# Side-chain substitutions in a minibinder against an HTH asnC-type domain-containing protein

A surface that mixes charged and nonpolar side chains across helices, strands and loops poses a difficult chemical problem. A binder must cover the nonpolar groups while compensating each polar group that it takes away from water. Here a 93-residue minibinder faces such a site on an HTH asnC-type domain-containing protein. All structures and binding effects described are inferred by computation, and none is observed experimentally.

Target sequence: MSATPYTPDSFDRAILAILQRDNATPQREIAEAVSLSAPAVQRRIKCLEETGVIRANVAVLDQARLGRPLTIMVEARVAGEQPHRVAPFRRRVQEDPAVQQCYAITGDAGFPLILTAASMEQYEAISERLFGNDDNIERFRTAVALSTLKRGLDVPLAE

Starting binder sequence: MRRLRATAFARRLPDGGVQAELEYHTKSGKLSWITLRVDPGDPHFEELRALAQDPNAEPRRHPNDEAVLRLFDRILRRHGLEPLRVTARVARR

Modelled complex:
């Protein structure tokens, strides 16, 4: 179901800024901070969720503490971009929990991916199942993150 | 046990960094690279730079492959990473 178009107003953006820093902030504290009643905040949050401005409420995990210390960036290049040629790859990417992100980009028929892995040996196996048996994947390039300087999904809200 | 053969080489980058590359074909025949960039101030910078080709030189594979591979491997291990299972190939000139 696609979301109904909705443009957040200044109150909505203030609420989102608080939630983006700490989604567990009590609605009463949000209401005080944005100068609305708690019921008004509740209605606005529900609307933001129903319209899809808030896409999900999930925990952010520390991958290293969970045995997946590697962040690996891959640029995969396809021979053809037609939907039917890409669909098998798209499905594999969508279904593989090692794939954190994948994008179709402008330019050279590329699909950048961000993966997590426990080891380089595991990465070899991941790369074989994602890329190895697909004739439409011409080649791929791997960069292994040595450290994480910043990783986040925050959206600037012009606070 | 070795299943992949790779060339490993390093080159100096125009901005002053050095890049090591492992180029190989997977079991399924896909061409792949693993790259590692090292900047001045990194503990391995001078050693990798000494092995590096000029950025304007004609690309070629040459006898430094094993030295680059061992250094690549040491950098990976310093960061807690295991090496890929690849064997350096002697480059043709």
């Amino acid at each position: 179901m696609s979301a109904t178009p909705y443009t957040p107003d200044s109150f909505d953006r203030a609420i989102l800024a608080i939630l983006q820093r700490d989604n567990a902030t009590p609605q009463r504290e949000i209401a005080e901070a944005v100068s609305l009643s708690a019921p008004a905040v509740q209605r606005r949050i529900k609307c933001l969720e129903e319209t899809g401005v808030i896409r999900a409420n999930v925990a952010v995990l520390d991958q290293a503490r969970l045995g997946r210390p590697l962040t690996i960036m891959v640029e995969a290049r396809v021979a053809g971009e037609q939907p039917h040629r890409v669909a098998p790859f798209r499905r594999r990417v969508q279904e593989d929990p090692a794939v954190q992100q994948c994008y179709a980009i402008t330019g050279d028929a590329g699909f950048p991916l961000i993966l997590t892995a426990a080891s380089m040996e595991q990465y070899e196996a991941i790369s074989e199942r994602l890329f190895g048996n697909d004739d439409n994947i011409e080649r791929f390039r791997t960069a292994v993150a040595l450290s994480t300087l910043k990783r986040g999904l925050d959206v600037p809200l012009a606070e | 046990m070795r299943r992949l053969r790779a060339t490993a080489f390093a080159r100096r980058l125009p901005d002053g960094g050095v890049q090591a590359e492992l180029e190989y074909h997977t079991k399924s025949g896909k061409l792949s690279w693993i790259t590692l960039r090292v900047d001045p101030g990194d503990p391995h910078f001078e050693e990798l730079r000494a092995l590096a080709q000029d950025p304007n030189a004609e690309p070629r594979r040459h006898p430094n492959d094993e030295a680059v591979l061992r250094l690549f491997d040491r950098i990976l291990r310093r960061h807690g990473l295991e090496p890929l299972r690849v064997t350096a190939r002697v480059a043709r000139r």

The starting design, which has no reliably modelled position on the target, is the first lead. Each step modifies the current lead and is compared with it.

## S28N, L31A, S32D and I34M

These substitutions alter binder Ser28, in a loop, and Leu31, Ser32 and Ile34, in the third strand, none of which has assignable contacts. Once they are made, the predicted interaction is undermined, and they are dropped. The variant also lacks a dependable placement, so contacts cannot explain the loss.

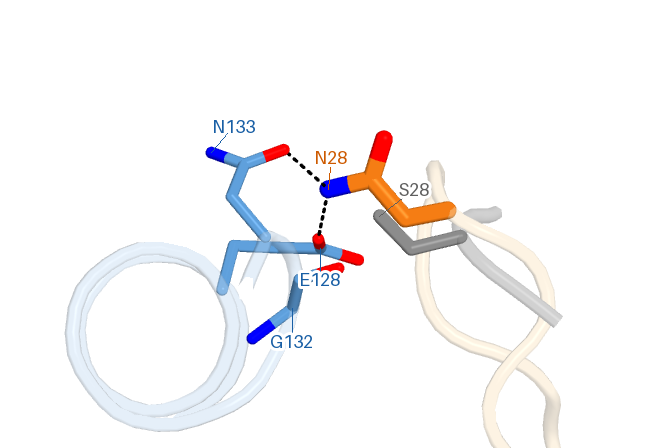
S28N near target Glu128, Gly132 and Asn133, with the old side chain gray, the new one orange and target residues blue. In every panel, a dashed line is a polar contact in that particular model; the text counts only contacts that most of the models share.

## W33Y, I34V, T35S and L84M

This step changes binder Trp33, Ile34 and Thr35 in the third strand and Leu84 in a loop, again without known contacts. The set seems to leave predicted affinity intact and is not adopted.

A binding arrangement does emerge. Binder Tyr33 and Ser35 pair their backbones with the target strand at Phe140 and Thr142, while Tyr33 rests on target Arg141, Val34 on target Thr142 and Met84 on target Met120. Why this brings no gain is unclear.

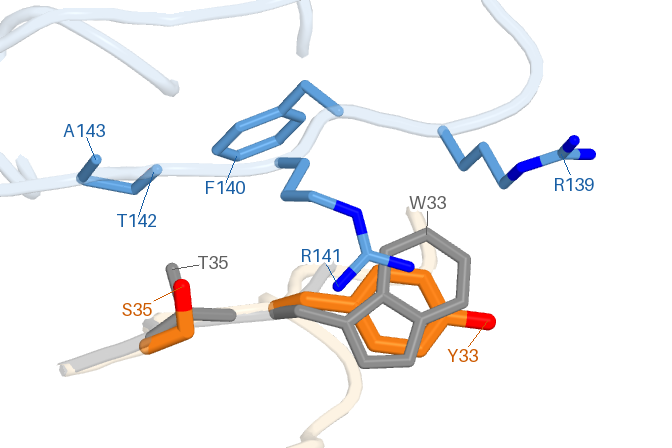
W33Y and T35S beside the target strand from Arg139 to Ala143.

## K30A

K30A reduces Lys30, in the binder's third strand and without established partners, to a methyl side chain. Predicted binding is worse than that of the current lead, and lysine stays. Neither design is placed with confidence, leaving the cause unresolved.

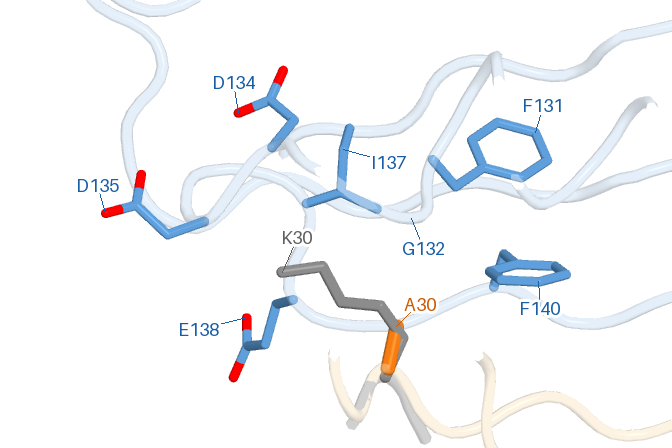
K30A near target Gly132, Asp134, Ile137 and Phe140.

## L81I

Binder Leu81, a loop residue with no defined contacts, becomes its isomer isoleucine. With this substitution the modelled interaction is greatly strengthened, and the variant becomes the current lead.

The complex is now well defined, with Ile81 against target Leu70 and Met120. Isoleucine branches closer to the backbone than leucine, which plausibly gives a better fit to this nonpolar patch.

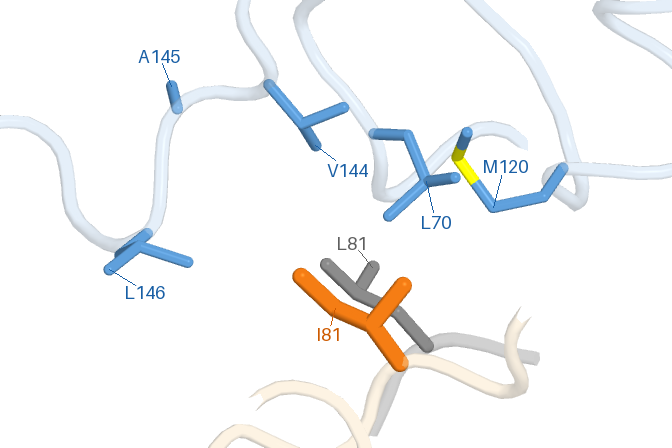
L81I with target Leu70, Met120 and Val144 to Leu146.

## L84D

Binder Leu84 lies in a loop against target Met120 and Glu124. L84D seems to diminish predicted affinity sharply and is discarded.

Asp84 contacts target Met120 and Glu121 and hydrogen-bonds to the latter's backbone. That bond probably cannot repay the cost of placing a carboxylate beside methionine on an acidic helix.

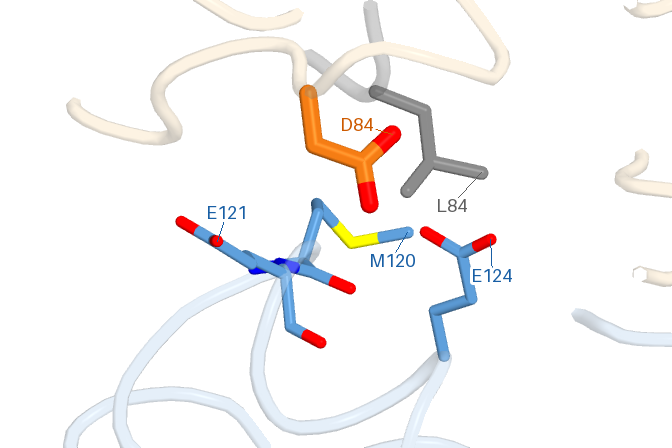
L84D beside target Met120, Glu121 and Glu124.

## K27R, W33F, I34L and E82N

Binder Lys27, in a loop, forms a salt bridge with target Glu124 and a backbone hydrogen bond to Glu128. In the third strand, Trp33 pairs with the backbone of target Phe140 and Thr142 and lies over Arg139 and Arg141, while Ile34 touches target Thr142. Binder Glu82, in a loop, grazes target Met120. Computed binding after these substitutions is better than that of the current lead, and all four are carried forward.

Arg27 and Asn82 reproduce the earlier contacts, Phe33 keeps the pairing and target Arg141, and Leu34 additionally reaches target Met120. Binder Lys30 and Leu31 gain packing on target Phe140 and Arg139, respectively. Binder Ser32 loses a hydrogen bond to the target Phe140 backbone, and Thr35 leaves target Arg141. Improved nonpolar packing may explain the gain, but no substitution can be credited individually.

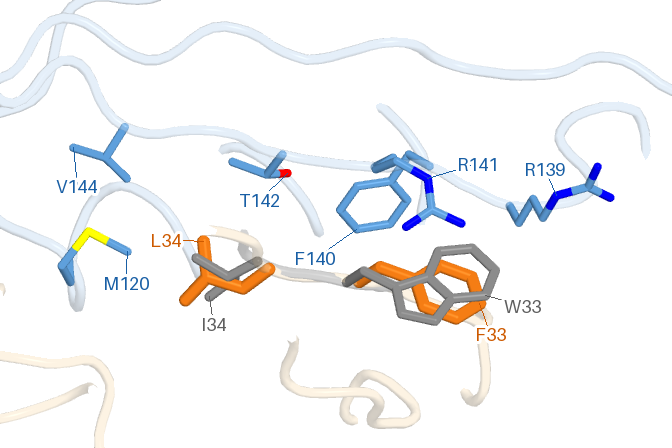
W33F and I34L with target Met120, Arg139 to Thr142 and Val144.

## Y24E, K30Y, H79R and I81L

Binder Tyr24, in the second strand, brushes target Tyr123. Lys30 lies against target Gly132, Ile137 and Phe140 and hydrogen-bonds to the backbone of Asp134 and Ile137. His79, in the binder's second helix, touches target Leu146, and Ile81 covers target Leu70 and Met120. Once all four are replaced, the predicted interaction is severely undermined, and the lead is unchanged.

No reliable complex remains. Reversing L81I and removing the lysine are both plausible causes, given the earlier single substitutions, but their shares cannot be separated.

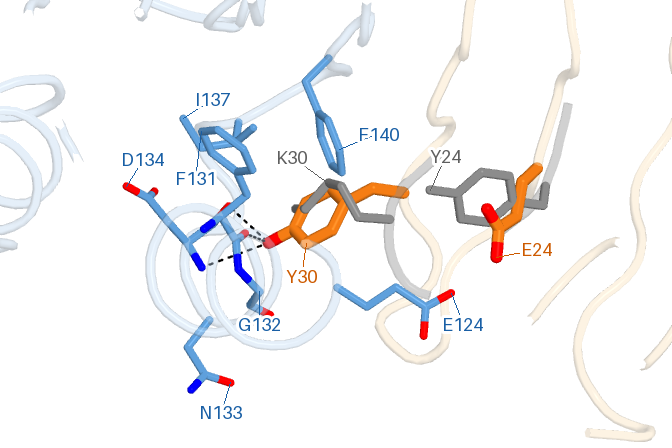
K30Y and Y24E with target Glu124, Phe131 to Asp134, Ile137 and Phe140.

## L4Y

Leu4, in the binder's first strand, makes only slight contact with target Glu124. L4Y seems to leave modelled affinity about where it was and is not retained.

Tyr4 packs against target Glu124 and hydrogen-bonds to it, but binder Arg27 loses its salt bridge to that glutamate, and Lys30 leaves target Ile137. One interaction apparently just replaces another.

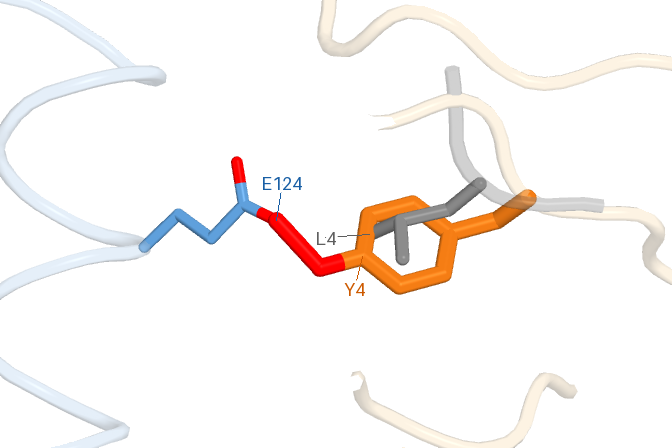
L4Y beside target Glu124.

## F33Q

Binder Phe33 pairs with the target strand and rests its ring on Arg141. Predicted binding after F33Q is far worse than that of the current lead, so phenylalanine remains.

Gln33 preserves the pairing and packing and adds hydrogen bonds to target Arg139 and Arg141, while binder Lys30 loses target Ile137. Such bonds compete with water and are probably a poor exchange for an aromatic face against arginine.

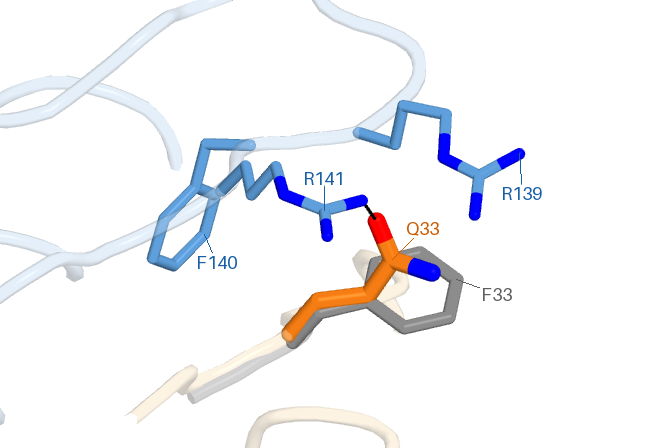
F33Q with target Arg139, Phe140 and Arg141.

## E21H, R27Q, K30R and N82R

Binder Glu21, in the second strand, forms a salt bridge with target Arg141, as Arg27 does with target Glu124. Lys30 bonds to the target backbone at Asp134 and Ile137, and Asn82 skims target Met120. Once these four are substituted, the computed interaction is heavily undermined, and the set is abandoned.

The binder can no longer be placed reliably. Losing the charged partners of both salt bridges is a reasonable explanation, although the other substitutions may contribute.

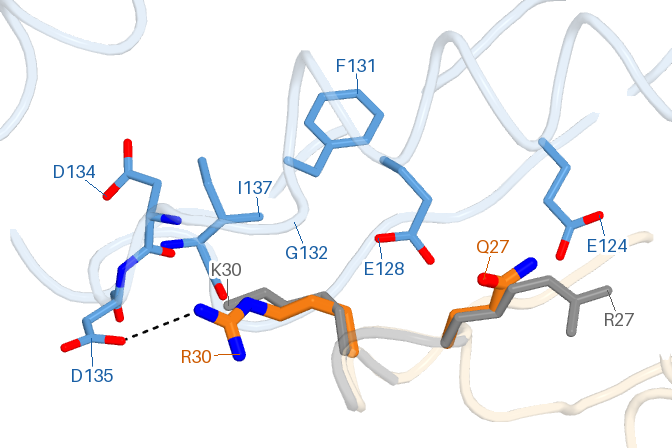
K30R and R27Q with target Glu124, Glu128, Gly132, Asp134 and Ile137.

## S32A

Ser32, in the binder's third strand, sits against target Phe140. S32A seems to enhance predicted affinity, and this variant becomes the current lead.

Ala32 keeps that contact, and binder Thr35 regains its packing on target Arg141. The serine had already lost its hydrogen bond to the target, so a methyl group probably suits the aromatic neighbour better than an unrewarded hydroxyl.

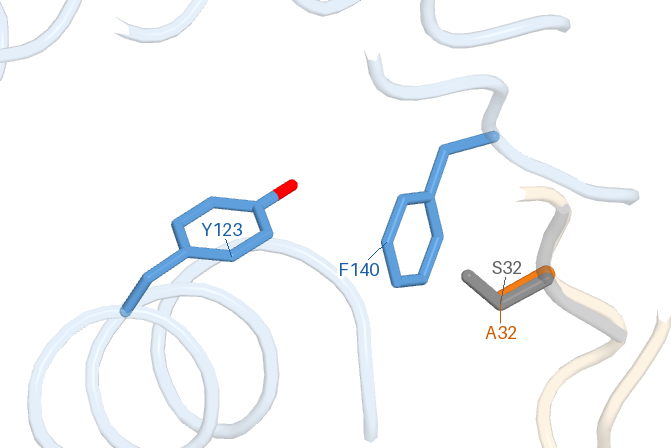
S32A beside target Tyr123 and Phe140.

## F33K

In the current lead, binder Phe33 covers target Arg139 and Arg141. Modelled binding after F33K is much worse than that of the lead, and the substitution is dropped.

Lys33 maintains backbone pairing but brings positive charge close to target Arg141. Binder Thr26 and Ser28 lose hydrogen bonds to target Glu128 and Gly132, respectively, and Lys30 leaves target Ile137. Repulsion likely compounds the loss of the ring.

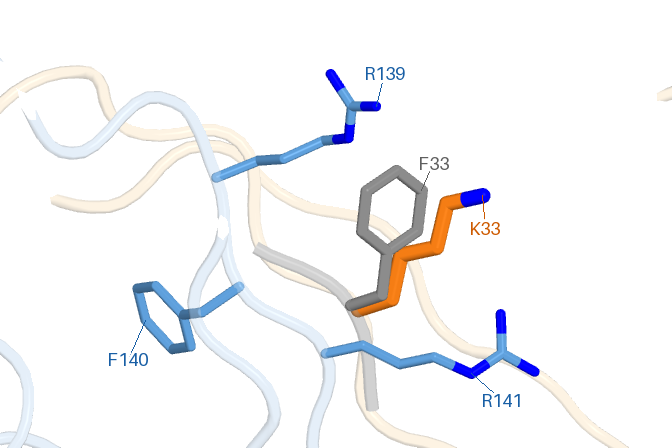
F33K with target Arg139, Phe140 and Arg141.

## L76M

Leu76, in the binder's second helix, only just reaches target Leu146. Once L76M is made, the predicted interaction is essentially preserved, and the lead stands.

Met76 packs on target Met120 instead. Binder Leu34, Ile81 and Leu84 already surround that residue, so further coverage may add little.

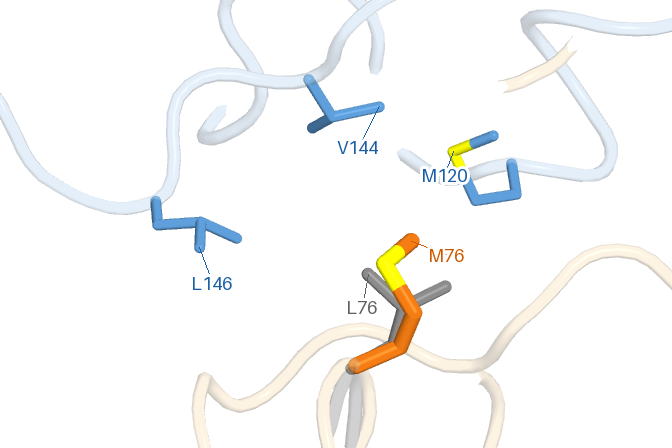
L76M with target Met120, Val144 and Leu146.

## I81F

Binder Ile81 bridges target Leu70 and Met120. I81F seems to diminish computed affinity and is not kept.

Phe81 retains target Leu70 but exchanges Met120 for Val144. Taken with the poorer result for leucine, this suggests that shape matters here beyond hydrophobicity.

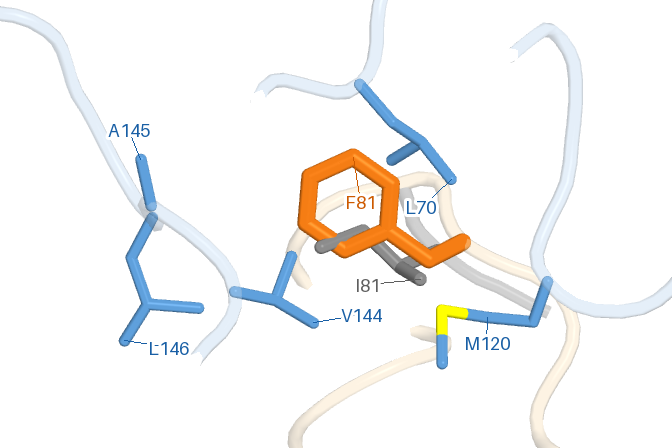
I81F with target Leu70, Met120 and Val144.

## F33Y

F33Y adds a hydroxyl to the binder ring lying over target Arg139 and Arg141. Predicted binding is on par with that of the current lead, which keeps phenylalanine.

Tyr33 retains the backbone pairing and target Arg141, though not Arg139. Since glutamine and lysine fare badly, the aromatic ring appears to be the important feature.

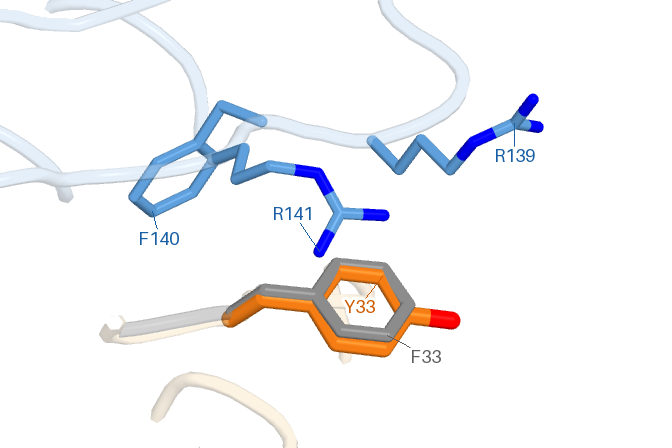
F33Y with target Arg139, Phe140 and Arg141.

## The resulting design and the preferences of the site

The best design carries K27R, S32A, W33F, I34L, L81I and E82N. It has a confidently modelled interface and is predicted to bind far better than the starting design.

Final binder sequence: MRRLRATAFARRLPDGGVQAELEYHTRSGKLAFLTLRVDPGDPHFEELRALAQDPNAEPRRHPNDEAVLRLFDRILRRHGINPLRVTARVARR

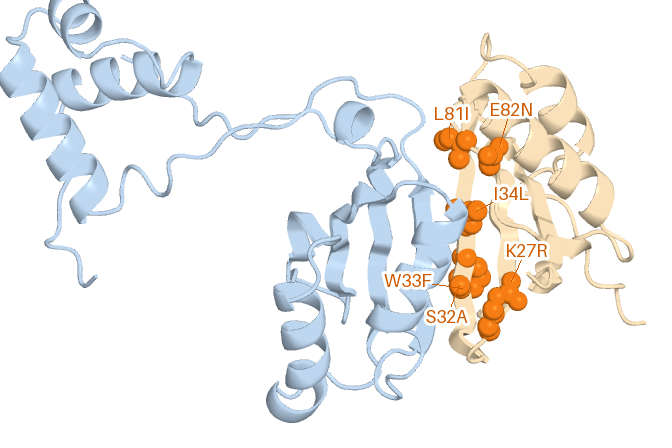
The final complex, with the target pale blue, the binder pale orange and side chains differing from the start as orange spheres.

The predictions favor a binder strand whose residues 31, 33 and 35 pair with the target backbone at Phe140 and Thr142. Along it, they favor phenylalanine or tyrosine at 33 over target Arg141, alanine at 32 against target Phe140, and lysine at 30 reaching the target backbone at Asp134 and Ile137.

Around target Met120, they favor nonpolar binder residues: isoleucine specifically at 81, leucine at 84 and, on less direct evidence, leucine at 34. The modelled interface also pairs binder Glu21 with target Arg141 and binder Arg27 with target Glu124, while binder Thr26 and Ser28 hydrogen-bond to target Glu128, although these contributions are not isolated.

The predictions argue against glutamine or lysine at binder position 33, aspartate at 84, leucine or phenylalanine at 81, and alanine at 30. An added hydrogen bond is not expected to help when it costs a salt bridge or well-matched packing.